# Antibody mutations at the interface with a Bacteroidota helix-turn-helix protein

The target was a helix-turn-helix domain-containing protein from Bacteroidota.

Target sequence: MHLRIKEVIKLYGTSQKEVSKKTGISEQMISYYNSGDKQPPLSKLRLIAETIGCEMTELFSVGDKYSHFYDDKTGEWLGIRKK

Starting antibody Fv, numbered sequentially along each chain: VH: EVQLQESGPSLVKPSQTLSLTCSVTGDSITSNRWSWIRKFPGNKLEYMGYIAGIGRAYYHPSLKSRISITRDTSKNQYYLQLNSVTTEDTATYYCARIFDDYWGQGTSVTVSS VL: DIVLTQSPATLSVTPGDSVSLSCRASQSISSLLHWYQQKSHESPRLLIKYASERASGIPSRFSGSGSGTDFTLSINSVETEDFGMYFCQQARIFPPTFGGGTKLEIK

Predicted complex (target, then binder):
Amino acid sequence: MHLRIKEVIKLYGTSQKEVSKKTGISEQMISYYNSGDKQPPLSKLRLIAETIGCEMTELFSVGDKYSHFYDDKTGEWLGIRKK
Amino acid sequence: EVQLQESGPSLVKPSQTLSLTCSVTGDSITSNRWSWIRKFPGNKLEYMGYIAGIGRAYYHPSLKSRISITRDTSKNQYYLQLNSVTTEDTATYYCARIFDDYWGQGTSVTVSS
Amino acid sequence: DIVLTQSPATLSVTPGDSVSLSCRASQSISSLLHWYQQKSHESPRLLIKYASERASGIPSRFSGSGSGTDFTLSINSVETEDFGMYFCQQARIFPPTFGGGTKLEIK
Repeated sequence: MHLRIKEVIKLYGTSQKEVSKKTGISEQMISYYNSGDKQPPLSKLRLIAETIGCEMTELFSVGDKYSHFYDDKTGEWLGIRKK
Repeated sequence: EVQLQESGPSLVKPSQTLSLTCSVTGDSITSNRWSWIRKFPGNKLEYMGYIAGIGRAYYHPSLKSRISITRDTSKNQYYLQLNSVTTEDTATYYCARIFDDYWGQGTSVTVSS
Repeated sequence: DIVLTQSPATLSVTPGDSVSLSCRASQSISSLLHWYQQKSHESPRLLIKYASERASGIPSRFSGSGSGTDFTLSINSVETEDFGMYFCQQARIFPPTFGGGTKLEIK
């Protein structure tokens, strides 16, 4: 299962290096989690989400039939919806 | 090259709202973190808050009740509004993308009757 | 908020002297501390990021060290362009906070 950690980092205006230093998870391991080469424990995924300031579920890749939706005015994550 | 430029009034009366604009060129404000920072007389710096590229704003807890940071992506600008100002809000205000060390020149704001 | 205490408040030196500036955090911030220089009528300039990593274009006479709660900015052989204010800033916990600054001035 791959994740969208790198995309969410960019959207929230932080960096992979900052997330790595705050979580203690190496940048290489964050890349492995993002690509799906390795699967994070839920506790580490929650720590990554908390560090970014997003919901843990915002980090899930949702395939081609669904998308993440954000409020255009407030930037609030509204959830995952069918395209 | 990324450039940030503050604009707005240099004098605001107590109890009014301070409104500042940061104009950004060289990058889109729809990514990264766009901050407001102020420097008080006496060389004290305060991180006021930021707006993320997604459009969500985050504020210093002490300012949360009277601060608003918004943006206009079509103009590539982001804004500071600080309500109910007092003379203690007199400072130089900077807009910044702090991770990459891009700062505006700063704009001096005096709150006085 | 995390309080950063900088010392000394003022440091008077002759060009060519080597100096150390201190920043102490009220709780551990790991290595998530940055150092800024600000000269009169200028915007802050990033010198050191993550306690010890020089920012782009910063001369090698600037170096940083420390982790946890105690941090040091060192300037080896101060030059005339180095006089001004120096601030530390923590990036561990929102909101980022700054130290009160150290003024480096000519003796």

All structures and effects on binding were predicted computationally, and none was measured in a laboratory.

## Around target residues K10 to K22

Design 1 combined G to Y at heavy-chain position 53 with R to L at light-chain position 92. The glycine had shared a backbone hydrogen bond with target L11, and the arginine had bonded to the backbone of target K22. With these mutations, the antibody was predicted to bind worse than the start. No reliable pose emerged, leaving the cause unresolved.

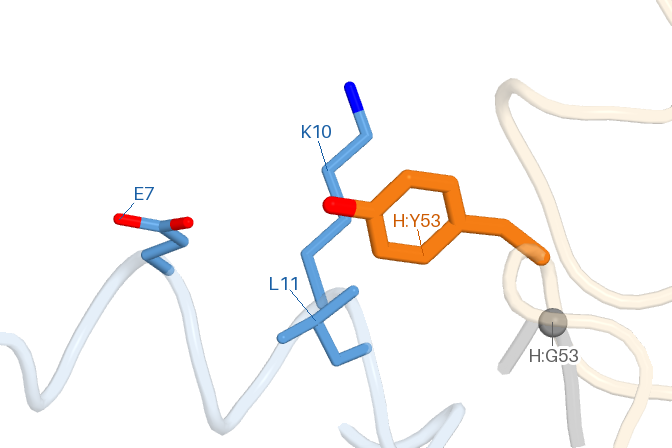
G (gray) to Y (orange) at heavy-chain position 53, with target E7, K10 and L11 (blue). These views use one predicted model apiece and draw its polar contacts as dashes; the discussion ignores those that don't recur across predictions.

Design 2 introduced R to D at heavy-chain position 33, which had rested against target G13, and R to F at light-chain position 92, the partner of target K22. The mutant looked like a step backward in the prediction. Its contacts were uncertain, although neither new side chain could donate hydrogen bonds as arginine could.

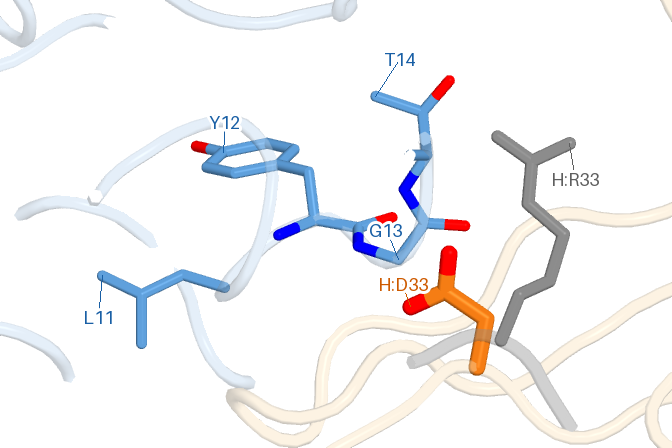
R to D at heavy-chain position 33, overlaid on the earlier pose, with target L11 to T14.

Design 3 paired F to Q at heavy-chain position 99 with E to D at light-chain position 53. The phenylalanine had grazed target G13 and E18, and the glutamate had formed a salt bridge with target K17. The pair made predicted binding weaker. The antibody could not be placed reliably, but the shorter aspartate may have reached the lysine less easily.

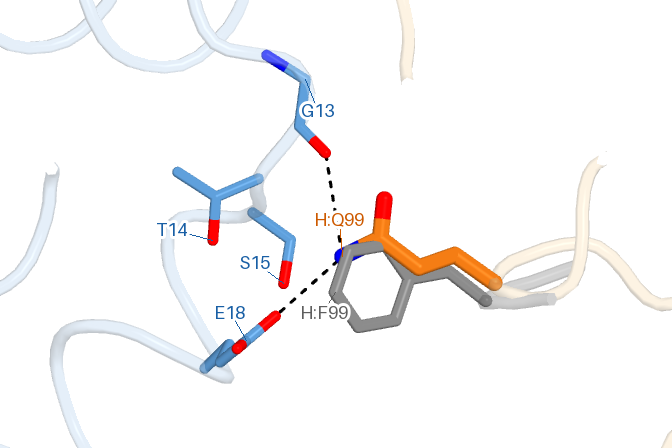
F to Q at heavy-chain position 99, with target G13, T14, S15 and E18.

Design 4 carried heavy-chain mutations S to G at position 31, R to N at position 33 and F to I at position 99. The original residues had met target K10, G13 and, lightly, G13 and E18, respectively. Computed affinity turned out lower, and there was no dependable pose to explain why.

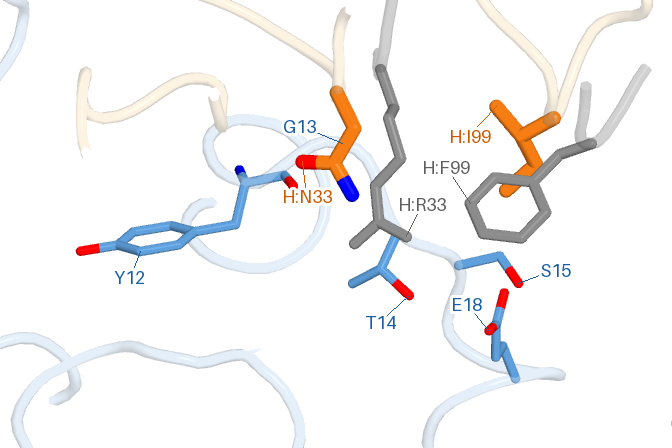
Heavy-chain R to N at position 33 and F to I at position 99, with target Y12 to S15 and E18.

Design 5 combined heavy-chain R to P at position 33 and R to E at position 56 with light-chain S to R at position 31. Heavy-chain R33 had contacted target G13, heavy-chain R56 had hydrogen-bonded to target Y12 and touched G75, and the serine had brushed target K21. The antibody ended up with poorer predicted binding. Its placement was uncertain, though proline may have strained the loop.

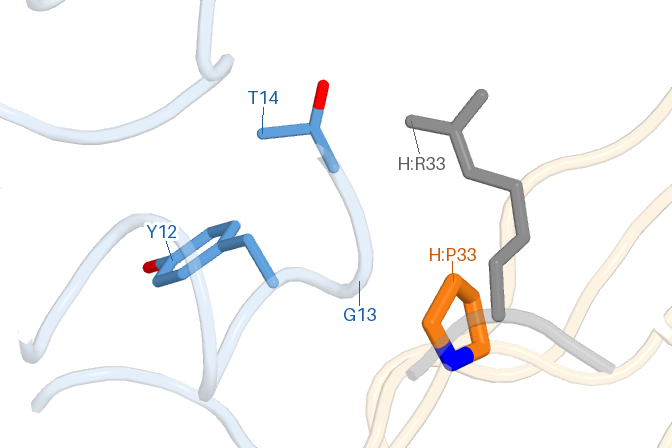
R to P at heavy-chain position 33, overlaid on the earlier pose, with target Y12, G13 and T14.

Design 6, also built on the starting antibody, introduced heavy-chain R to Q at position 33 and Y to F at position 58. The arginine had lain against target G13, while the tyrosine had only skimmed target Y12 and G53. The mutant looked like a large improvement in predicted binding and became the running best.

Heavy-chain Q33 kept the contact with target G13 and added a hydrogen bond to the Y12 backbone, while heavy-chain F58 settled against target Y12 and G53. Elsewhere, heavy-chain R56 gained hydrogen bonds to the backbones of target G53 and T74, heavy-chain F99 met target T14, and heavy-chain S31 left target K10. A compact amide and a ring without a hydroxyl plausibly allowed a closer fit, but their contributions were not separated.

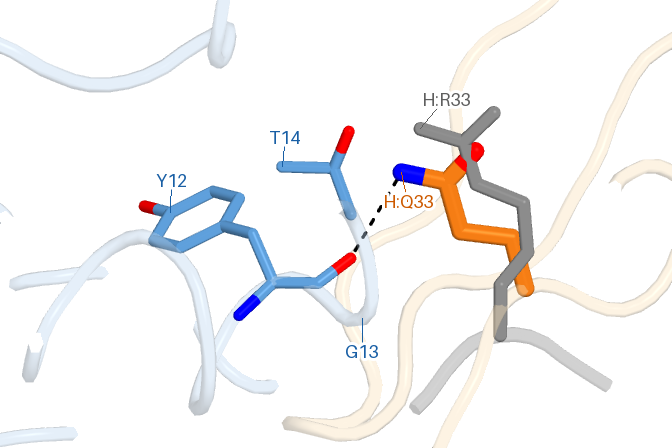
R to Q at heavy-chain position 33, with target Y12, G13 and T14.

## CDR-H2 and the light-chain loops

Design 7 combined heavy-chain A to E at position 52 and G to H at position 55 with light-chain Y to N at position 50. The alanine had contacted target Y12, and the glycine had skirted target K73 to G75. The tyrosine had lain against target K17 and K21 and hydrogen-bonded to E18. These mutations made predicted binding much weaker. No trustworthy pose resulted, so crowding in CDR-H2 and loss of aromatic packing remained only possible causes.

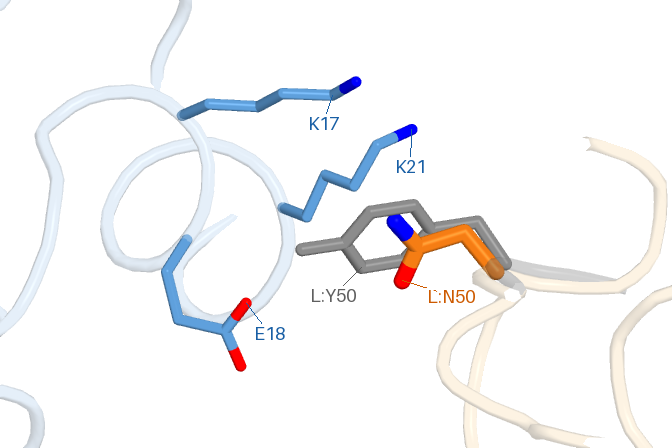
Y to N at light-chain position 50, overlaid on the earlier pose, with target K17, E18 and K21.

Design 8 introduced F to G at heavy-chain position 58, which had covered target Y12 and G53, and R to L at light-chain position 92, by then only grazing target K22. Predicted affinity turned out far lower. The new contacts could not be established, but glycine presumably left the ring's space empty.

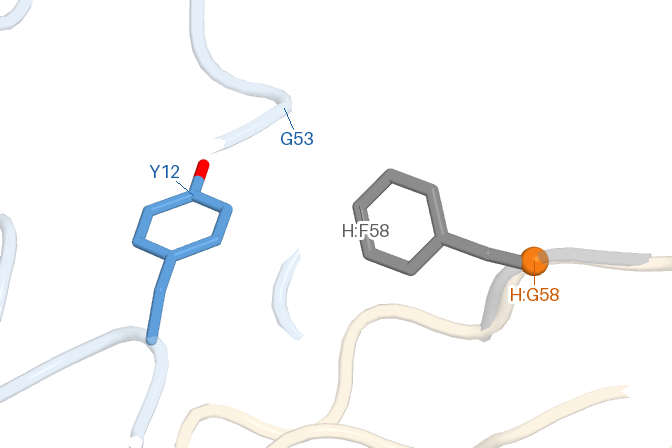
F to G at heavy-chain position 58, overlaid on the earlier pose, with target Y12 and G53.

Design 9 carried heavy-chain A to I at position 52 and R to F at position 56, plus light-chain R to D at position 92. These residues had, respectively, touched target Y12, bonded to the target G53 and T74 backbones, and brushed target K22. The antibody ended up binding far worse in the model, without a settled pose. Isoleucine may have crowded target Y12, and phenylalanine offered no side-chain hydrogen bond donor.

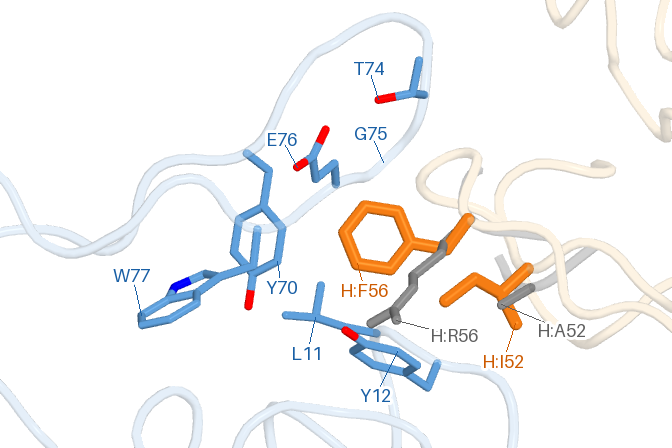
Heavy-chain A to I at position 52 and R to F at position 56, overlaid on the earlier pose, with target residues including Y12 and T74.

Design 10 introduced heavy-chain Y to L at position 50, R to K at position 56 and I to N at position 98. Only the arginine had engaged the target consistently, through the G53 and T74 backbones. The mutant looked like a predicted improvement, and all its mutations entered the running best.

Heavy-chain K56 retained those hydrogen bonds and also lay against target Y12 and E76, while heavy-chain I54 gained contact with target G75. The slimmer lysine may have fitted better while keeping a positive charge near the acidic residue. Heavy-chain L50 and N98 made no persistent target contact, but could have contributed indirectly.

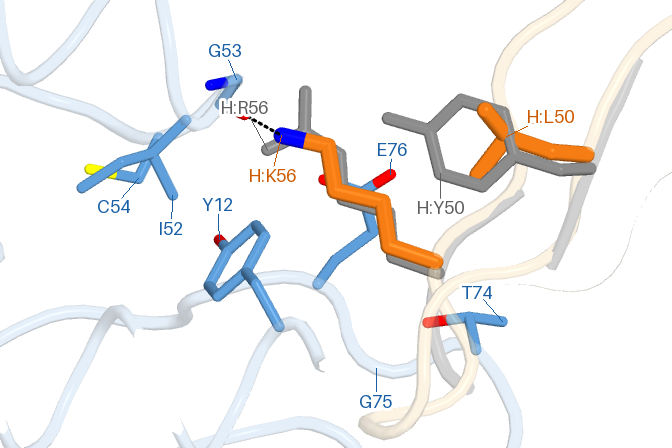
Heavy-chain R to K at position 56 and Y to L at position 50, with target residues including Y12, G53, T74 and E76.

## Along target L11, Y12 and G13

Design 11 paired heavy-chain Q to L at position 33 with I to N at position 54. The glutamine had bonded to the target Y12 backbone and touched G13. The isoleucine had shared a backbone hydrogen bond with target L11 and nestled among L11, Y12, Y70 and G75. The pair made modelled binding much weaker. No pose was reliable, but both mutations probably mismatched their surroundings, removing an amide from a polar contact and adding one to a hydrophobic patch.

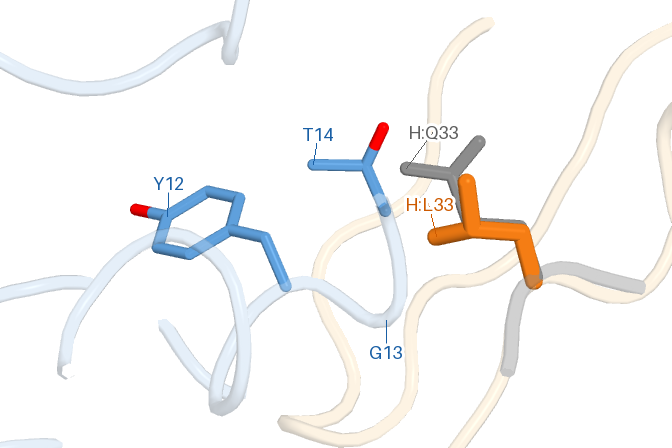
Q to L at heavy-chain position 33, overlaid on the earlier pose, with target Y12, G13 and T14.

Design 12 introduced heavy-chain Q to G at position 33 and F to T at position 58. Both residues had engaged target Y12, the former also touching target G13 and the latter target G53. Computed affinity turned out far lower. The pose was undetermined, and the smaller residues may have left target Y12 poorly supported.

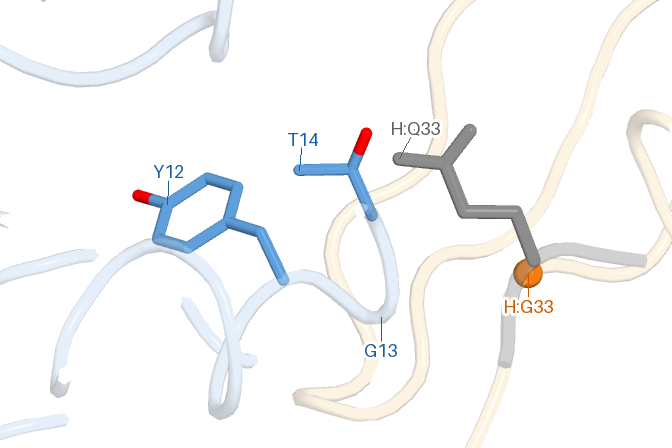
Q to G at heavy-chain position 33, overlaid on the earlier pose, with target Y12, G13 and T14.

Design 13 combined G to A at heavy-chain position 53 with A to V at light-chain position 91. In the running best, the glycine had only skimmed target L11 to G13, and the alanine target E18 and K22. The antibody ended up with better predicted binding, and both mutations were carried forward.

Heavy-chain A53 lightly touched target K10 to G13, and light-chain V91 grazed target K22. Packing was lost between heavy-chain I54 and target Y12 and between light-chain Y50 and target K17, while light-chain K49 approached the similarly charged target K17. These contacts did not explain the gain, although slightly larger side chains might have steadied the loops.

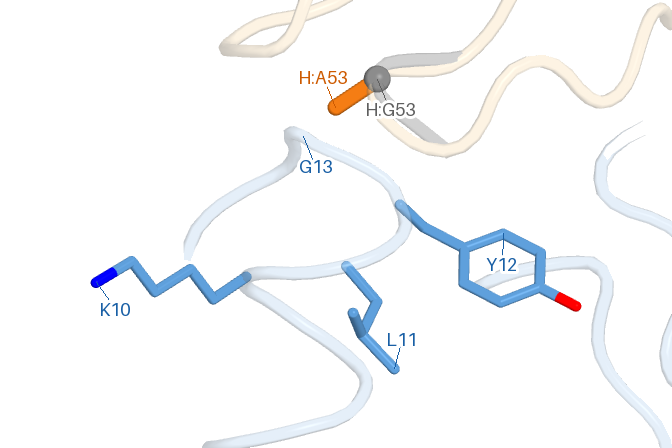
G to A at heavy-chain position 53, with target K10 to G13.

## Around target G53 and the E18 to K22 helix face

Design 14 carried heavy-chain Q to Y at position 33 and F to M at position 58, plus light-chain L to M at position 32. The glutamine had engaged target Y12 and G13, the phenylalanine target Y12 and G53, and the leucine target K21 and K22. The mutant looked like a large step backward in the prediction.

Heavy-chain Y33 spread over target Y12 to T14 and bonded to the backbone of I52 instead of Y12. Heavy-chain M58 kept only target G53, heavy-chain A52 lost target Y12, and light-chain M32 retained both lysines. Although heavy-chain A53 and I54 now met target Y12, the rearranged grip on that residue was probably less favorable.

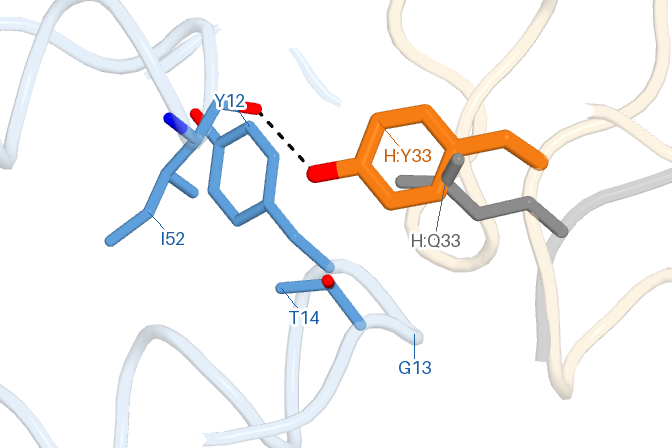
Q to Y at heavy-chain position 33, with target Y12, G13, T14 and I52.

Design 15 introduced heavy-chain N to E at position 32, G to P at position 55 and F to R at position 58. The asparagine had brushed target Y12 and G13, the glycine had grazed target T74 and G75, and the ring had covered target Y12 and G53. The mutations made predicted binding much weaker. Heavy-chain E32 hardly reached target G13 and heavy-chain P55 rested on target G75, but heavy-chain R58 found no lasting partner. Losing the aromatic contact was a plausible cause, though it was not isolated.

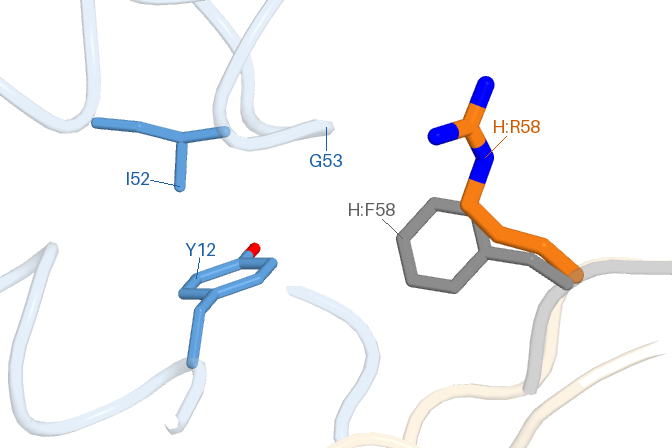
F to R at heavy-chain position 58, with target Y12, I52 and G53.

Design 16 paired F to L at heavy-chain position 58, the contact for target Y12 and G53, with Y to T at light-chain position 50, which had hydrogen-bonded to target E18 and leaned on K21. Modelled affinity turned out far lower. The leucine merely brushed target G53, and the threonine target K21, suggesting that neither had the reach of the ring it replaced.

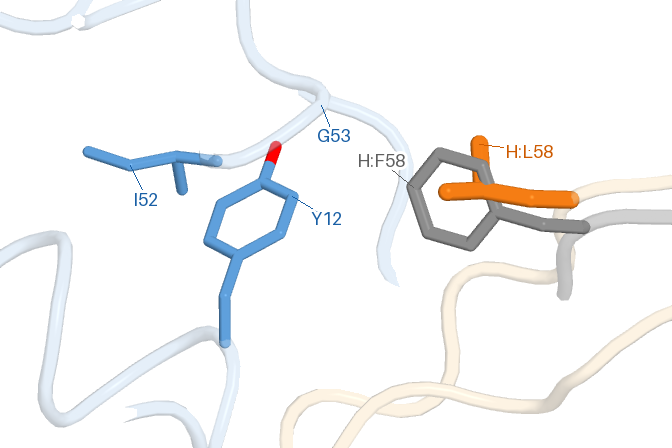
F to L at heavy-chain position 58, with target Y12, I52 and G53.

Design 17 combined F to D at heavy-chain position 99, which had lain against target T14 and E18, with L to V at light-chain position 32, which had contacted target K21 and K22. The antibody was predicted to bind about as well as before, and the running best was kept. The aspartate formed a salt bridge with target K22 but sat near the negatively charged E18. Light-chain V32 and V91 both contacted target K22, while the former no longer reached K21, and light-chain Y50 lost its bond to target E18. Gains and losses may have cancelled.

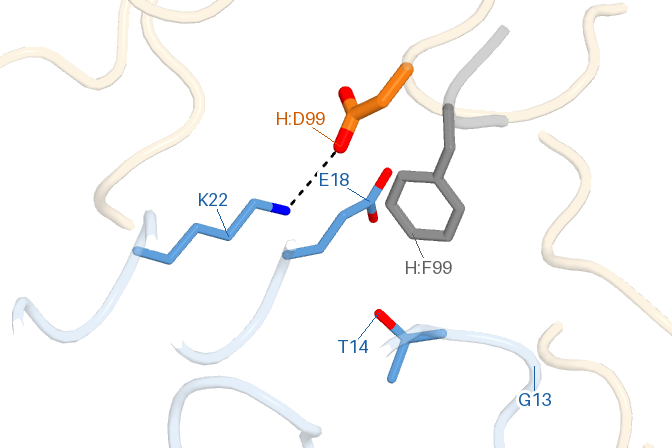
F to D at heavy-chain position 99, with target G13, T14, E18 and K22.

Design 18 carried heavy-chain F to Y at position 58 with light-chain L to M at position 32 and V to S at position 91. The phenylalanine had covered target Y12 and G53, the leucine had met target K21 and K22, and the valine had grazed K22. The mutant looked like a step backward in predicted binding.

Heavy-chain Y58 hydrogen-bonded to the target G53 backbone, but packing against target Y12 passed from heavy-chain positions 56 and 58 to 53 and 54. The light-chain replacements kept similar contacts, while light-chain E53 lost its salt bridge with target K21. The added hydroxyl may have shifted the fit, although the light-chain mutations could also have been responsible.

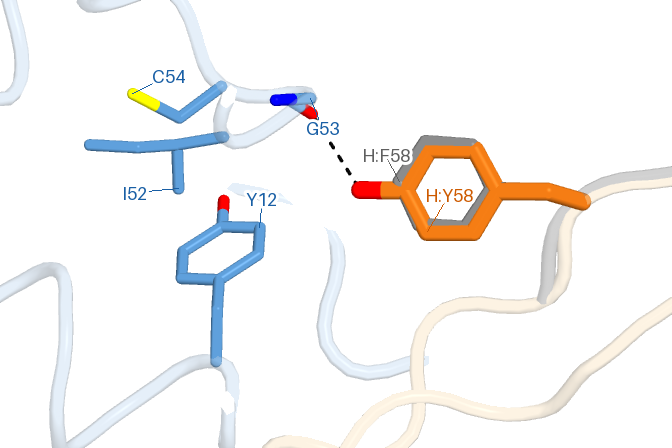
F to Y at heavy-chain position 58, with target Y12, I52, G53 and C54.

## The whole interface

Design 13 was the best overall and was predicted to bind far better than the start. It carried heavy-chain Q33, L50, A53, K56, F58 and N98, together with light-chain V91.

Final sequence: VH: EVQLQESGPSLVKPSQTLSLTCSVTGDSITSNQWSWIRKFPGNKLEYMGLIAAIGKAFYHPSLKSRISITRDTSKNQYYLQLNSVTTEDTATYYCARNFDDYWGQGTSVTVSS VL: DIVLTQSPATLSVTPGDSVSLSCRASQSISSLLHWYQQKSHESPRLLIKYASERASGIPSRFSGSGSGTDFTLSINSVETEDFGMYFCQQVRIFPPTFGGGTKLEIK

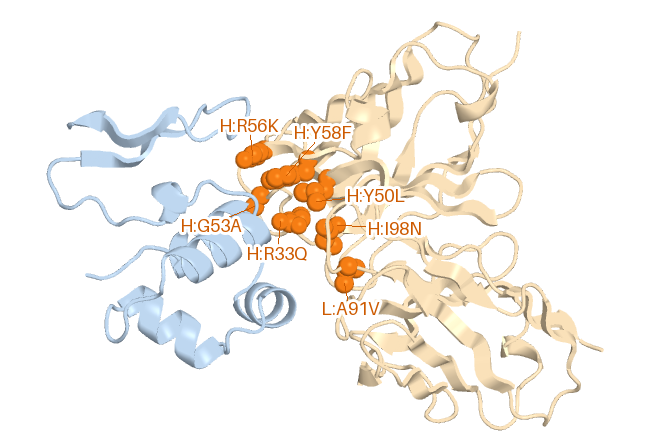
The final complex, with the target in pale blue, the antibody in pale orange and side chains differing from the start as orange spheres.

The predictions favored a heavy chain that surrounded target Y12 and hydrogen-bonded to nearby backbone. On that chain, this meant a neutral amide at position 33, a small residue at 52, a hydrophobic side chain at 54 against target L11 and Y70, lysine at 56 beside target E76, and phenylalanine at 58. On the light chain, the favored arrangement placed L32 along target K21 and K22, Y50 within hydrogen-bonding reach of target E18, and acidic E53 against target K17 and K21. Heavy-chain position 99 and light-chain position 32 tolerated a joint change to aspartate and valine.

The predictions disfavored designs that replaced heavy-chain Q33 or F58, enlarged heavy-chain A52, made heavy-chain I54 polar, removed the positive charge at heavy-chain position 56, or shortened light-chain Y50 or E53. Because every design changed several residues, these preferences were better supported as combinations than as individual effects.